Nanobody mutations against a dihydroorotate dehydrogenase

The target is dihydroorotate dehydrogenase from a Myxococcales bacterium: MTSKPVYRILTNDEWRIARKKGFISANQADRKDGFIHLSSQETFLETAGRYYNPKDHPWVVELAPEKLMGEIRWELVGARKDIFPHFYGVEIPLMAVRAVARLCWGASGVCVQSWSSAQ

The starting nanobody, numbered sequentially like the target, is: QVQLQESGGGLVQAGGSLRLSCAASGRTFSRGAMGWFRQAPGKEREFVTAIDGISDFTNYADSVKGRFTISRDNAKNTAYLQMNSLKPEDTAVYYCAGQLYADDTDGYGDIYWGQGTQVTVSS

Structure prediction before any mutation:
Amino acid sequence: MTSKPVYRILTNDEWRIARKKGFISANQADRKDGFIHLSSQETFLETAGRYYNPKDHPWVVELAPEKLMGEIRWELVGARKDIFPHFYGVEIPLMAVRAVARLCWGASGVCVQSWSSAQ
Amino acid sequence: QVQLQESGGGLVQAGGSLRLSCAASGRTFSRGAMGWFRQAPGKEREFVTAIDGISDFTNYADSVKGRFTISRDNAKNTAYLQMNSLKPEDTAVYYCAGQLYADDTDGYGDIYWGQGTQVTVSS
């Protein structure tokens, strides 16, 4: 069965720390809400535009769901009028990262620069 | 070879308590995550709780918050699940899980599973 890809947006500092530690930690919002917030392929650009500042130089990572110890639930978020993947777990190991890209802010809004394989 | 062995399951009346243990051998999970899942008859396995190996972050399924507490003893390479105020709907086989992360292992963030221990809560 083919798993739907899931995405995580990180500030540059979060990504830097994750590379040193070997995993991506829950952030303050995740701890408050009780799950790690993820995005779909269709929603991560909008999520970046809503919640991230270009001066944080954020990244997006594409994740292999089968490498995540926990449960991904696709749940309605009323304020966004869409279904989002929520990861009920505690951390995302770097081995779950398939690819990474920098995000940029241009005239048309948030864009993805180029994807690099995490191989 | 990594092995996880659960113990502490059994039969208990509603409102009672049980403490599950998960002893890991073969590799140390002191830097990795450990957690608990459960599977009731005819249902899919579901997440119960997990604990980070490095930070103090824990997470719980809504159905068990306030009643269940995960902990770990890294010196014994063991995770624990304290289950209080048990309800009949907690009846399931409980599985321990552990995940090594990349810089401590030749694996790729593999998830290791125990054999399971039965918990039965009678009314």
């Amino acid at each position: 069965m083919t798993s739907k890809p899931v995405y995580r947006i990180l500030t540059n500092d979060e990504w830097r720390i994750a590379r040193k530690k070997g995993f991506i930690s829950a952030n303050q919002a995740d701890r408050k809400d009780g799950f790690i917030h993820l995005s779909s392929q269709e929603t991560f650009l909008e999520t970046a535009g809503r919640y991230y500042n270009p001066k944080d130089h954020p990244w997006v990572v594409e994740l292999a769901p089968e490498k995540l110890m926990g449960e991904i639930r696709w749940e309605l978020v009323g304020a966004r009028k869409d279904i989002f993947p929520h990861f009920y777990g505690v951390e995302i190991p770097l081995m779950a990262v398939r690819a990474v890209a920098r995000l940029c802010w241009g005239a048309s809004g948030v864009c993805v620069q180029s994807w690099s394989s995490a191989q | 070879q990594v092995q996880l062995q659960e113990s502490g399951g059994g039969l208990v009346q509603a409102g009672g308590s049980l403490r599950l243990s998960c002893a890991a051998s073969g590799r140390t999970f002191s830097r990795g995550a450990m957690g608990w899942f459960r599977q009731a008859p005819g249902k899919e396995r579901e997440f119960v709780t997990a604990i980070d190996g490095i930070s103090d972050f824990t997470n719980y399924a809504d159905s068990v918050k306030g009643r269940f507490t995960i902990s770990r003893d890294n010196a014994k390479n063991t995770a624990y699940l304290q289950m209080n105020s048990l309800k009949p709907e907690d009846t399931a086989v409980y599985y321990c899980a552990g995940q090594l992360y990349a810089d401590d292992t030749d694996g790729y963030g593999d998830i290791y599973w125990g054999q399971g221990t039965q918990v039965t809560v009678s009314s």

All structures and binding outcomes here are computed predictions, not measurements.

Does G35Y/G98Y leave the starting nanobody's binding intact? No, it is predicted to impair binding severely. These glycines, in CDR1 and CDR3, only graze target M69, and the variant has no reliable pose. There may be too little room for two aromatic rings. The starting design remains the parent sequence, the best so far, on which each round builds.

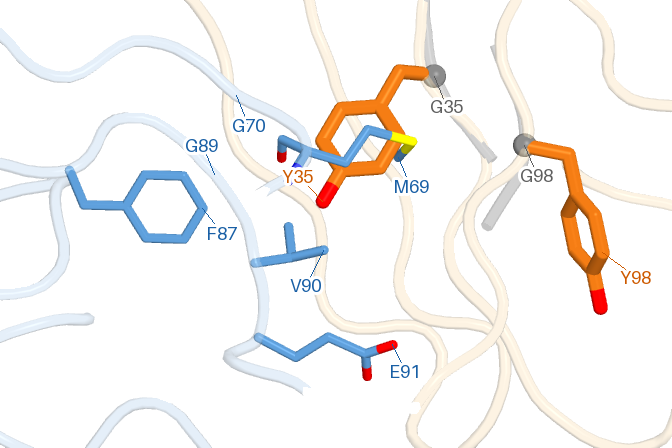
G35Y/G98Y overlaid on the parent pose near target M69 and V90, with old side chains gray, new ones orange and target residues blue. Each close-up shows one of several predicted models, with close polar atoms joined by dashes; some don't hold up in repeat predictions, and the text doesn't count them.

Should N59H/Q99F go into affinity maturation? No, it is predicted to undermine binding badly. N59 in CDR2 hydrogen-bonds to the backbone of target G34 and G89, while Q99 in CDR3 bonds to the K67 backbone and rests on M69. The variant finds no convincing pose, perhaps because rigid rings fit poorly where these amides sit.

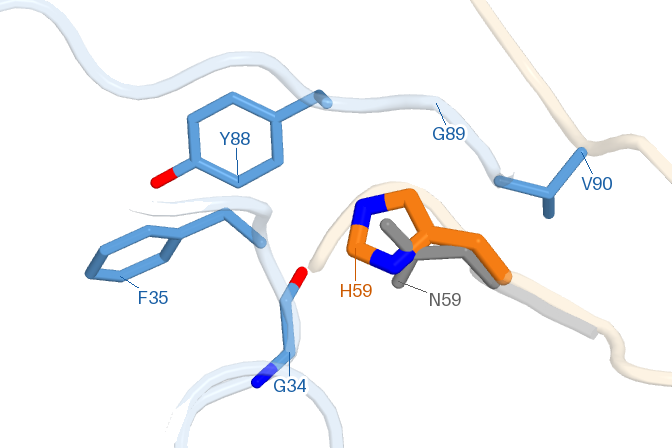
N59H overlaid on the parent pose beside target G34, Y88 and G89.

Is A33H/A50W/I54T likely to harm binding? Yes, the predicted harm is large. A33 in CDR1 lies against target E91, and A50 and I54 in CDR2 against V90 and F23. No dependable pose emerges. Enlarging the alanines could crowd the interface, while threonine offers F23 less nonpolar surface.

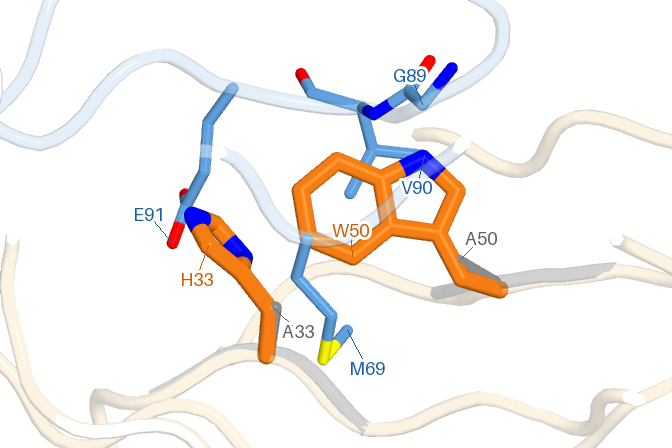
A50W and A33H overlaid on the parent pose near target M69, V90 and E91.

Is S55W/Y108V beneficial, detrimental or neutral? Strongly detrimental, by prediction. S55 in CDR2 just brushes target R31. Y108 in CDR3 leans on target M95 and bonds to K67 through its own backbone. With the variant's placement uncertain, either added bulk at 55 or lost ring contact at 108 could be responsible.

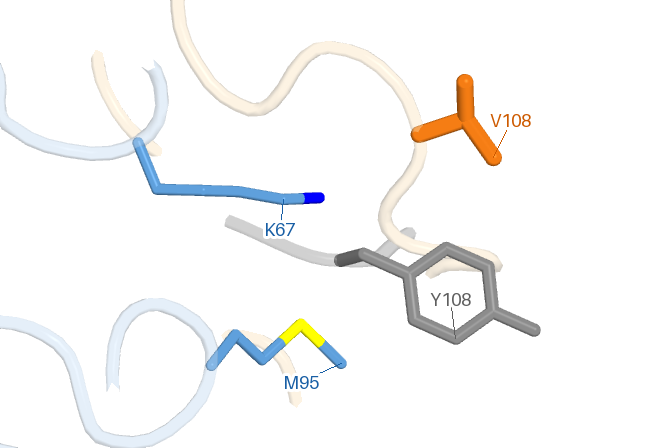
Y108V overlaid on the parent pose beside target K67 and M95.

Is N59D/Y101R predicted to improve on the parent sequence? No, it is a long step backward, with no settled pose. Aspartate cannot donate hydrogen bonds as N59 can near the target backbone. Arginine replaces the CDR3 ring that lies on target G22 and F23. Either new charge may be unwelcome.

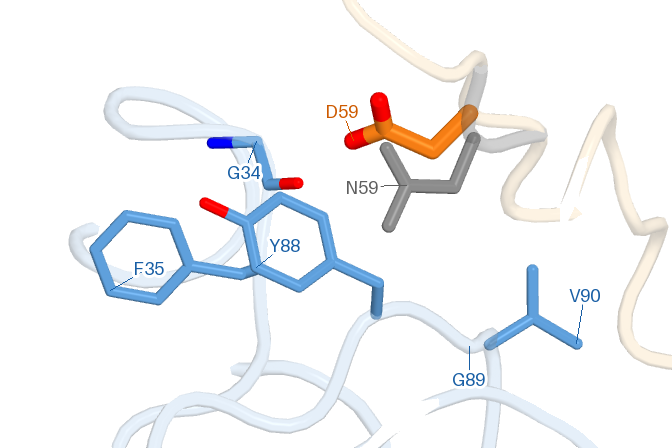
N59D overlaid on the parent pose beside target G34, Y88 and G89.

Does R31E/A33W/T58I preserve binding? No, predicted binding falls sharply, and no pose is trustworthy. The nanobody's own R31, in CDR1, makes no lasting contact, and T58 in CDR2 only skims target V90. Tryptophan crowding target E91 is a plausible cause, but it is not tested alone.

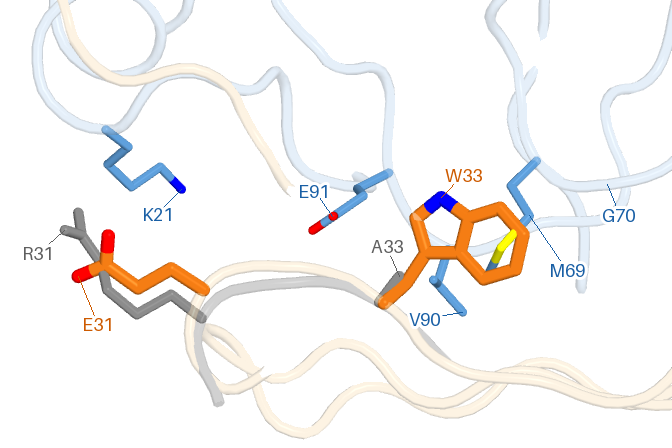
A33W and R31E overlaid on the parent pose near target K21, V90 and E91.

Should S55D/I111L be kept? Yes, it greatly boosts predicted binding and becomes the parent sequence. D55 turns a glancing contact with target R31 into a salt bridge, while L111 in CDR3 loses most of isoleucine's contact with target M69. Nanobody F47 and A50 now reach M69, and Y101 bonds to target E91, although the F47 contact with Y88 and the Q99 bond to K67 disappear. The new charge pair is the likeliest source of the gain.

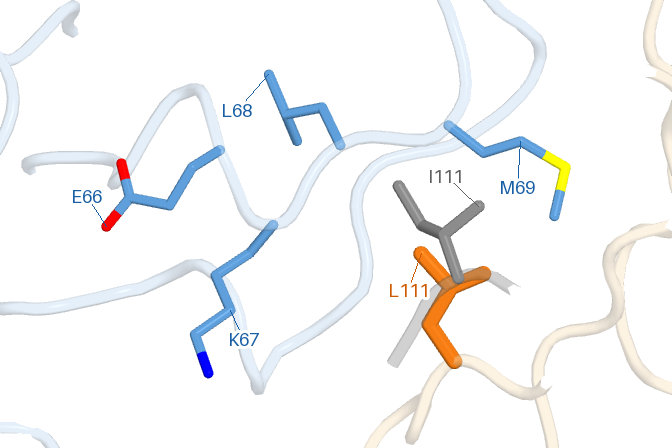
I111L beside target K67, L68 and M69.

Is A33R/Q99V/Y108L likely to be harmful? Yes, it is expected to be very harmful. In the parent, A33 makes a backbone hydrogen bond to target E91, Q99 touches M69 and P93, and Y108 meets L94 and M95 through packing and backbone bonds. The variant cannot be placed reliably. Arginine might complement E91, but this set enlarges a close contact while trimming two others.

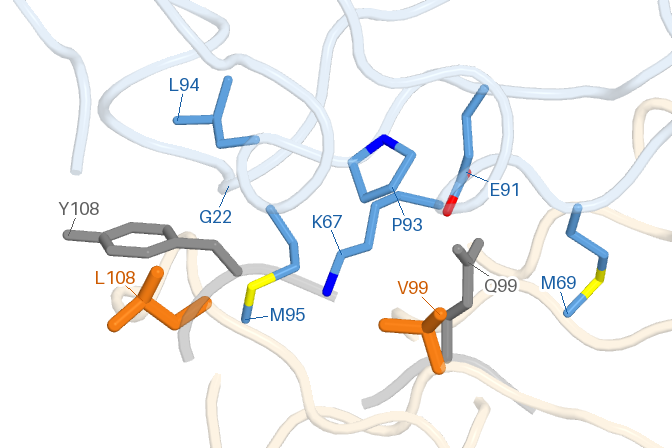
Y108L and Q99V overlaid on the parent pose near target M69, P93, L94 and M95.

Which describes D52L/D55N/Y108L: beneficial, detrimental or neutral? Heavily detrimental in the prediction, with no credible pose. D52 in CDR2 touches target V90 and sits near the like-charged E91, so removing its charge looks reasonable. However, N55 cannot form the salt bridge to target R31, and L108 gives up the ring against L94 and M95.

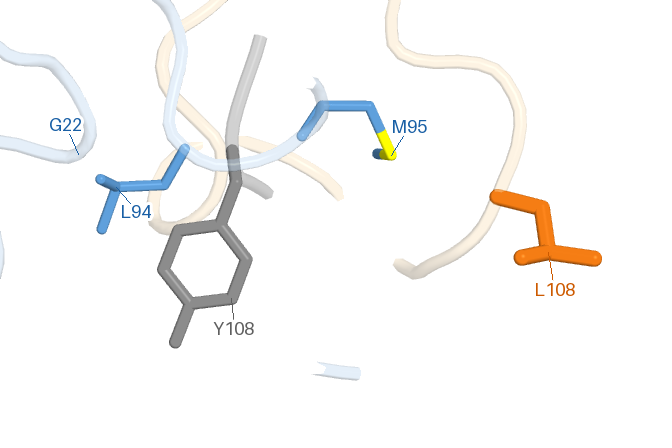
Y108L overlaid on the parent pose beside target L94 and M95.

Is F57Y/L111I a predicted improvement? Yes, and it becomes the parent sequence. Y57 in CDR2 keeps phenylalanine's contacts with target A26, R31 and V90, and the restored I111 again presses on M69. Framework F37 gains target G70, while F47 trades M69 for Y88 and a backbone bond to E71. A33 loses its hold on target E91. Better packing may explain the gain, as the new hydroxyl shows no specific partner.

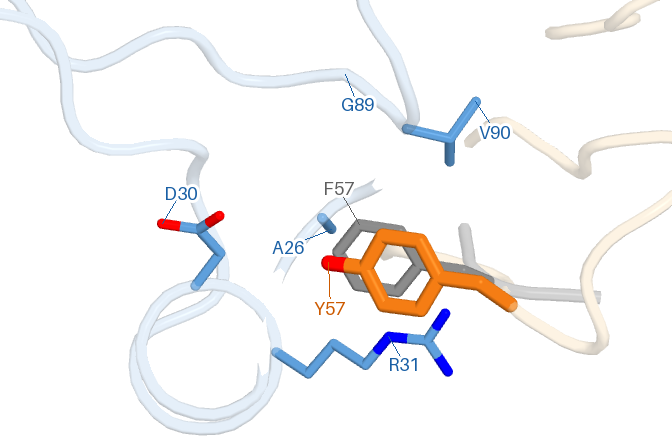
F57Y beside target A26, D30, R31 and V90.

Does D56N/Y57R/G109S leave binding intact? No, modelled binding suffers greatly, and the pose is uncertain. D56 in CDR2 has no stable contact, and G109 in CDR3 only grazes target K67 and M95. Suspicion falls on R57, which replaces a well-packed ring with a positive charge beside target R31.

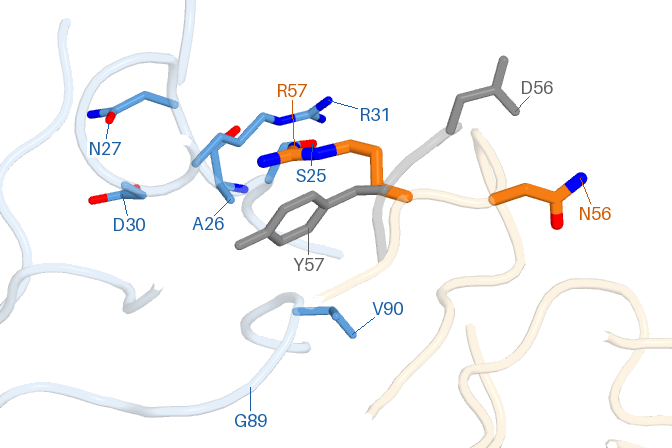
Y57R and D56N overlaid on the parent pose near target A26, R31 and V90.

Should D52L/G98M/Y108R be adopted? No, it weakens predicted binding drastically. L52 still touches target V90 and E91, M98 still scarcely reaches M69, and R108 swaps a faint M95 contact for a backbone bond to K67. Elsewhere, F47 shifts and loses its bond to target E71, and D55 loses a salt bridge that the parent makes to target K21. These changes only partly explain so large a drop.

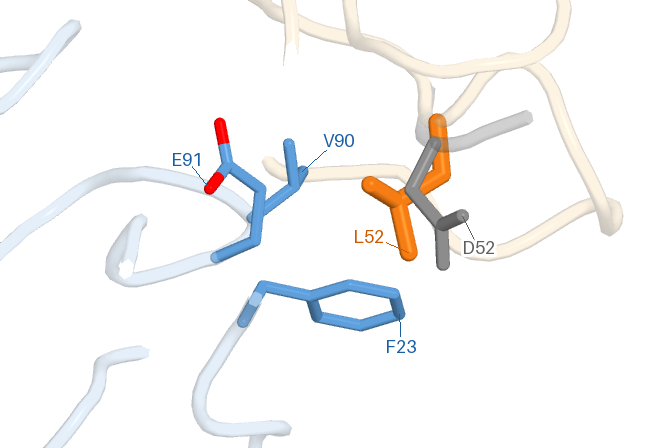
D52L beside target F23, V90 and E91.

Is D52N/Y57F likely to hurt binding? Yes, it is predicted to bind less well. N52 replaces the repulsion with target E91 by a hydrogen bond, and F57 keeps the same three neighbors. Yet D55 loses its contacts with target K21, F23 and S25. A local gain seems to be outweighed by a loss further along the loop.

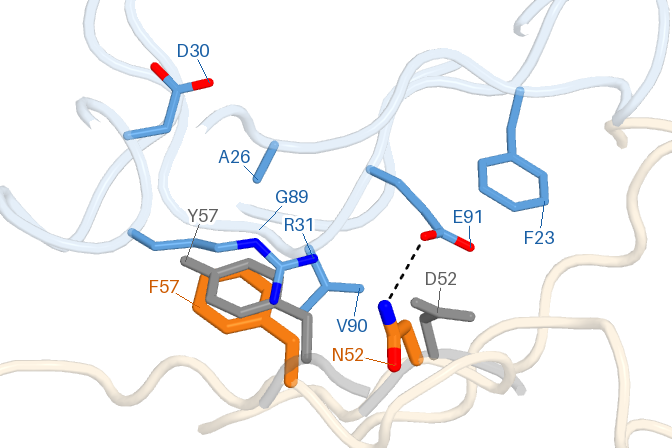
Y57F and D52N near target A26, R31, V90 and E91.

Is D55S/Y57L beneficial, detrimental or neutral? The prediction is strongly detrimental. D55 pairs with target K21 and R31, bonds to S25 and touches F23, while Y57 covers A26, R31 and V90. Neither replacement holds any lasting contact, and Y101 loses its bond to target E91. Removing both the charge and the ring appears to release this part of CDR2.

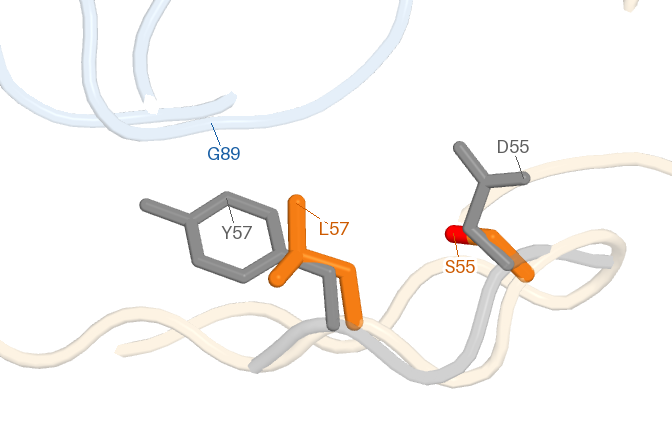
Y57L and D55S near target G89, with the old binder overlaid on the new pose.

Is I51T/D52S/N59L predicted to outperform the parent sequence? Yes, and it takes over as parent. CDR2 position 51 only skims target V90 either way. S52 replaces the like-charge approach to target E91 with a hydrogen bond, and D55 keeps its partners, though it now lies near E91 itself. L59 gives up asparagine's bonds to the target backbone but packs against G34, Y88 and G89, so those bonds seem dispensable. I111 also gains target K67 and L68. No single mutation can claim the credit.

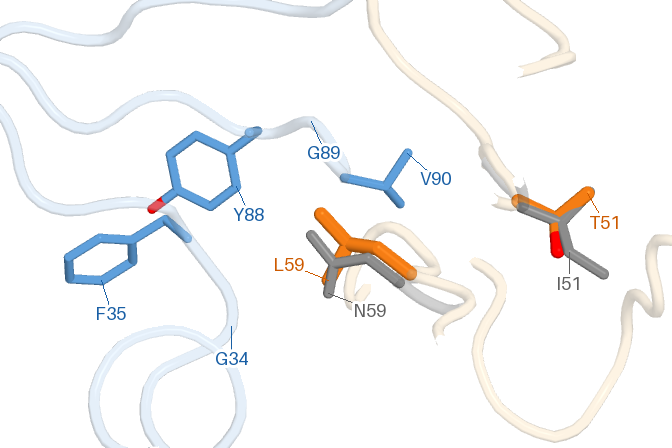
N59L and I51T near target G34, Y88, G89 and V90.

Does D55N/D103Y leave binding intact? No, it impairs predicted binding, and the parent stays. N55 loses both salt bridges and the bond to target S25, keeping only faint contacts. Y103 in CDR3 just brushes target R19 and G22, where aspartate had no regular partner. The charge at 55 seems worth more than relief from repulsion by target E91.

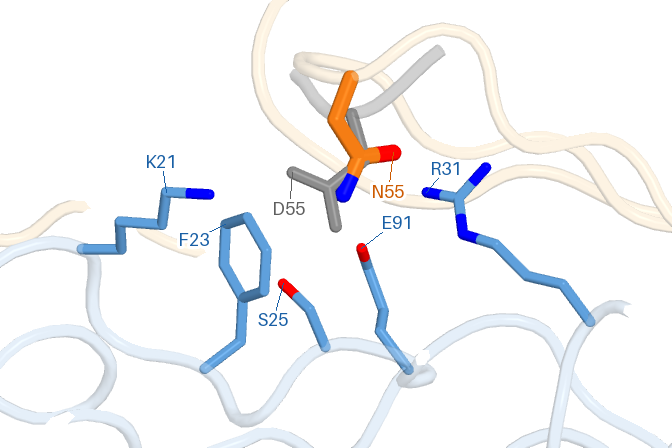
D55N beside target K21, F23, S25, R31 and E91.

The best design overall carries I51T/D52S/S55D/F57Y/N59L. It has a confidently modelled interface and is predicted to bind far better than the start: QVQLQESGGGLVQAGGSLRLSCAASGRTFSRGAMGWFRQAPGKEREFVTATSGIDDYTLYADSVKGRFTISRDNAKNTAYLQMNSLKPEDTAVYYCAGQLYADDTDGYGDIYWGQGTQVTVSS

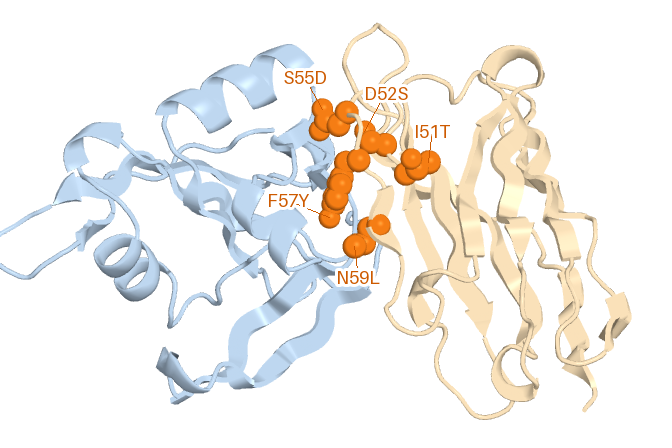
The final complex, with the target pale blue, the nanobody pale orange and the side chains that differ from the start as orange spheres.

The predictions favor a nanobody anchored through CDR2. They favor aspartate at 55 to pair with target K21 and R31, and an aromatic ring at 57, preferably tyrosine, over A26, R31 and V90. Small, neutral serine suits 52 beside target E91, leucine suits 59 against G34, Y88 and G89, and I54 covers F23. In CDR3, A97, Q99 and I111 surround target M69, and Y101 touches F23 and bonds to E91. Framework F37 and F47 cover the target stretch from M69 to E71, along with Y88.

The predictions disfavor sets that add bulk at nanobody positions 33, 35, 50 or 98, remove the charge at 55 or the ring at 57, or replace Q99, Y101 or Y108. Every round combines mutations, so these preferences for individual positions remain inferences.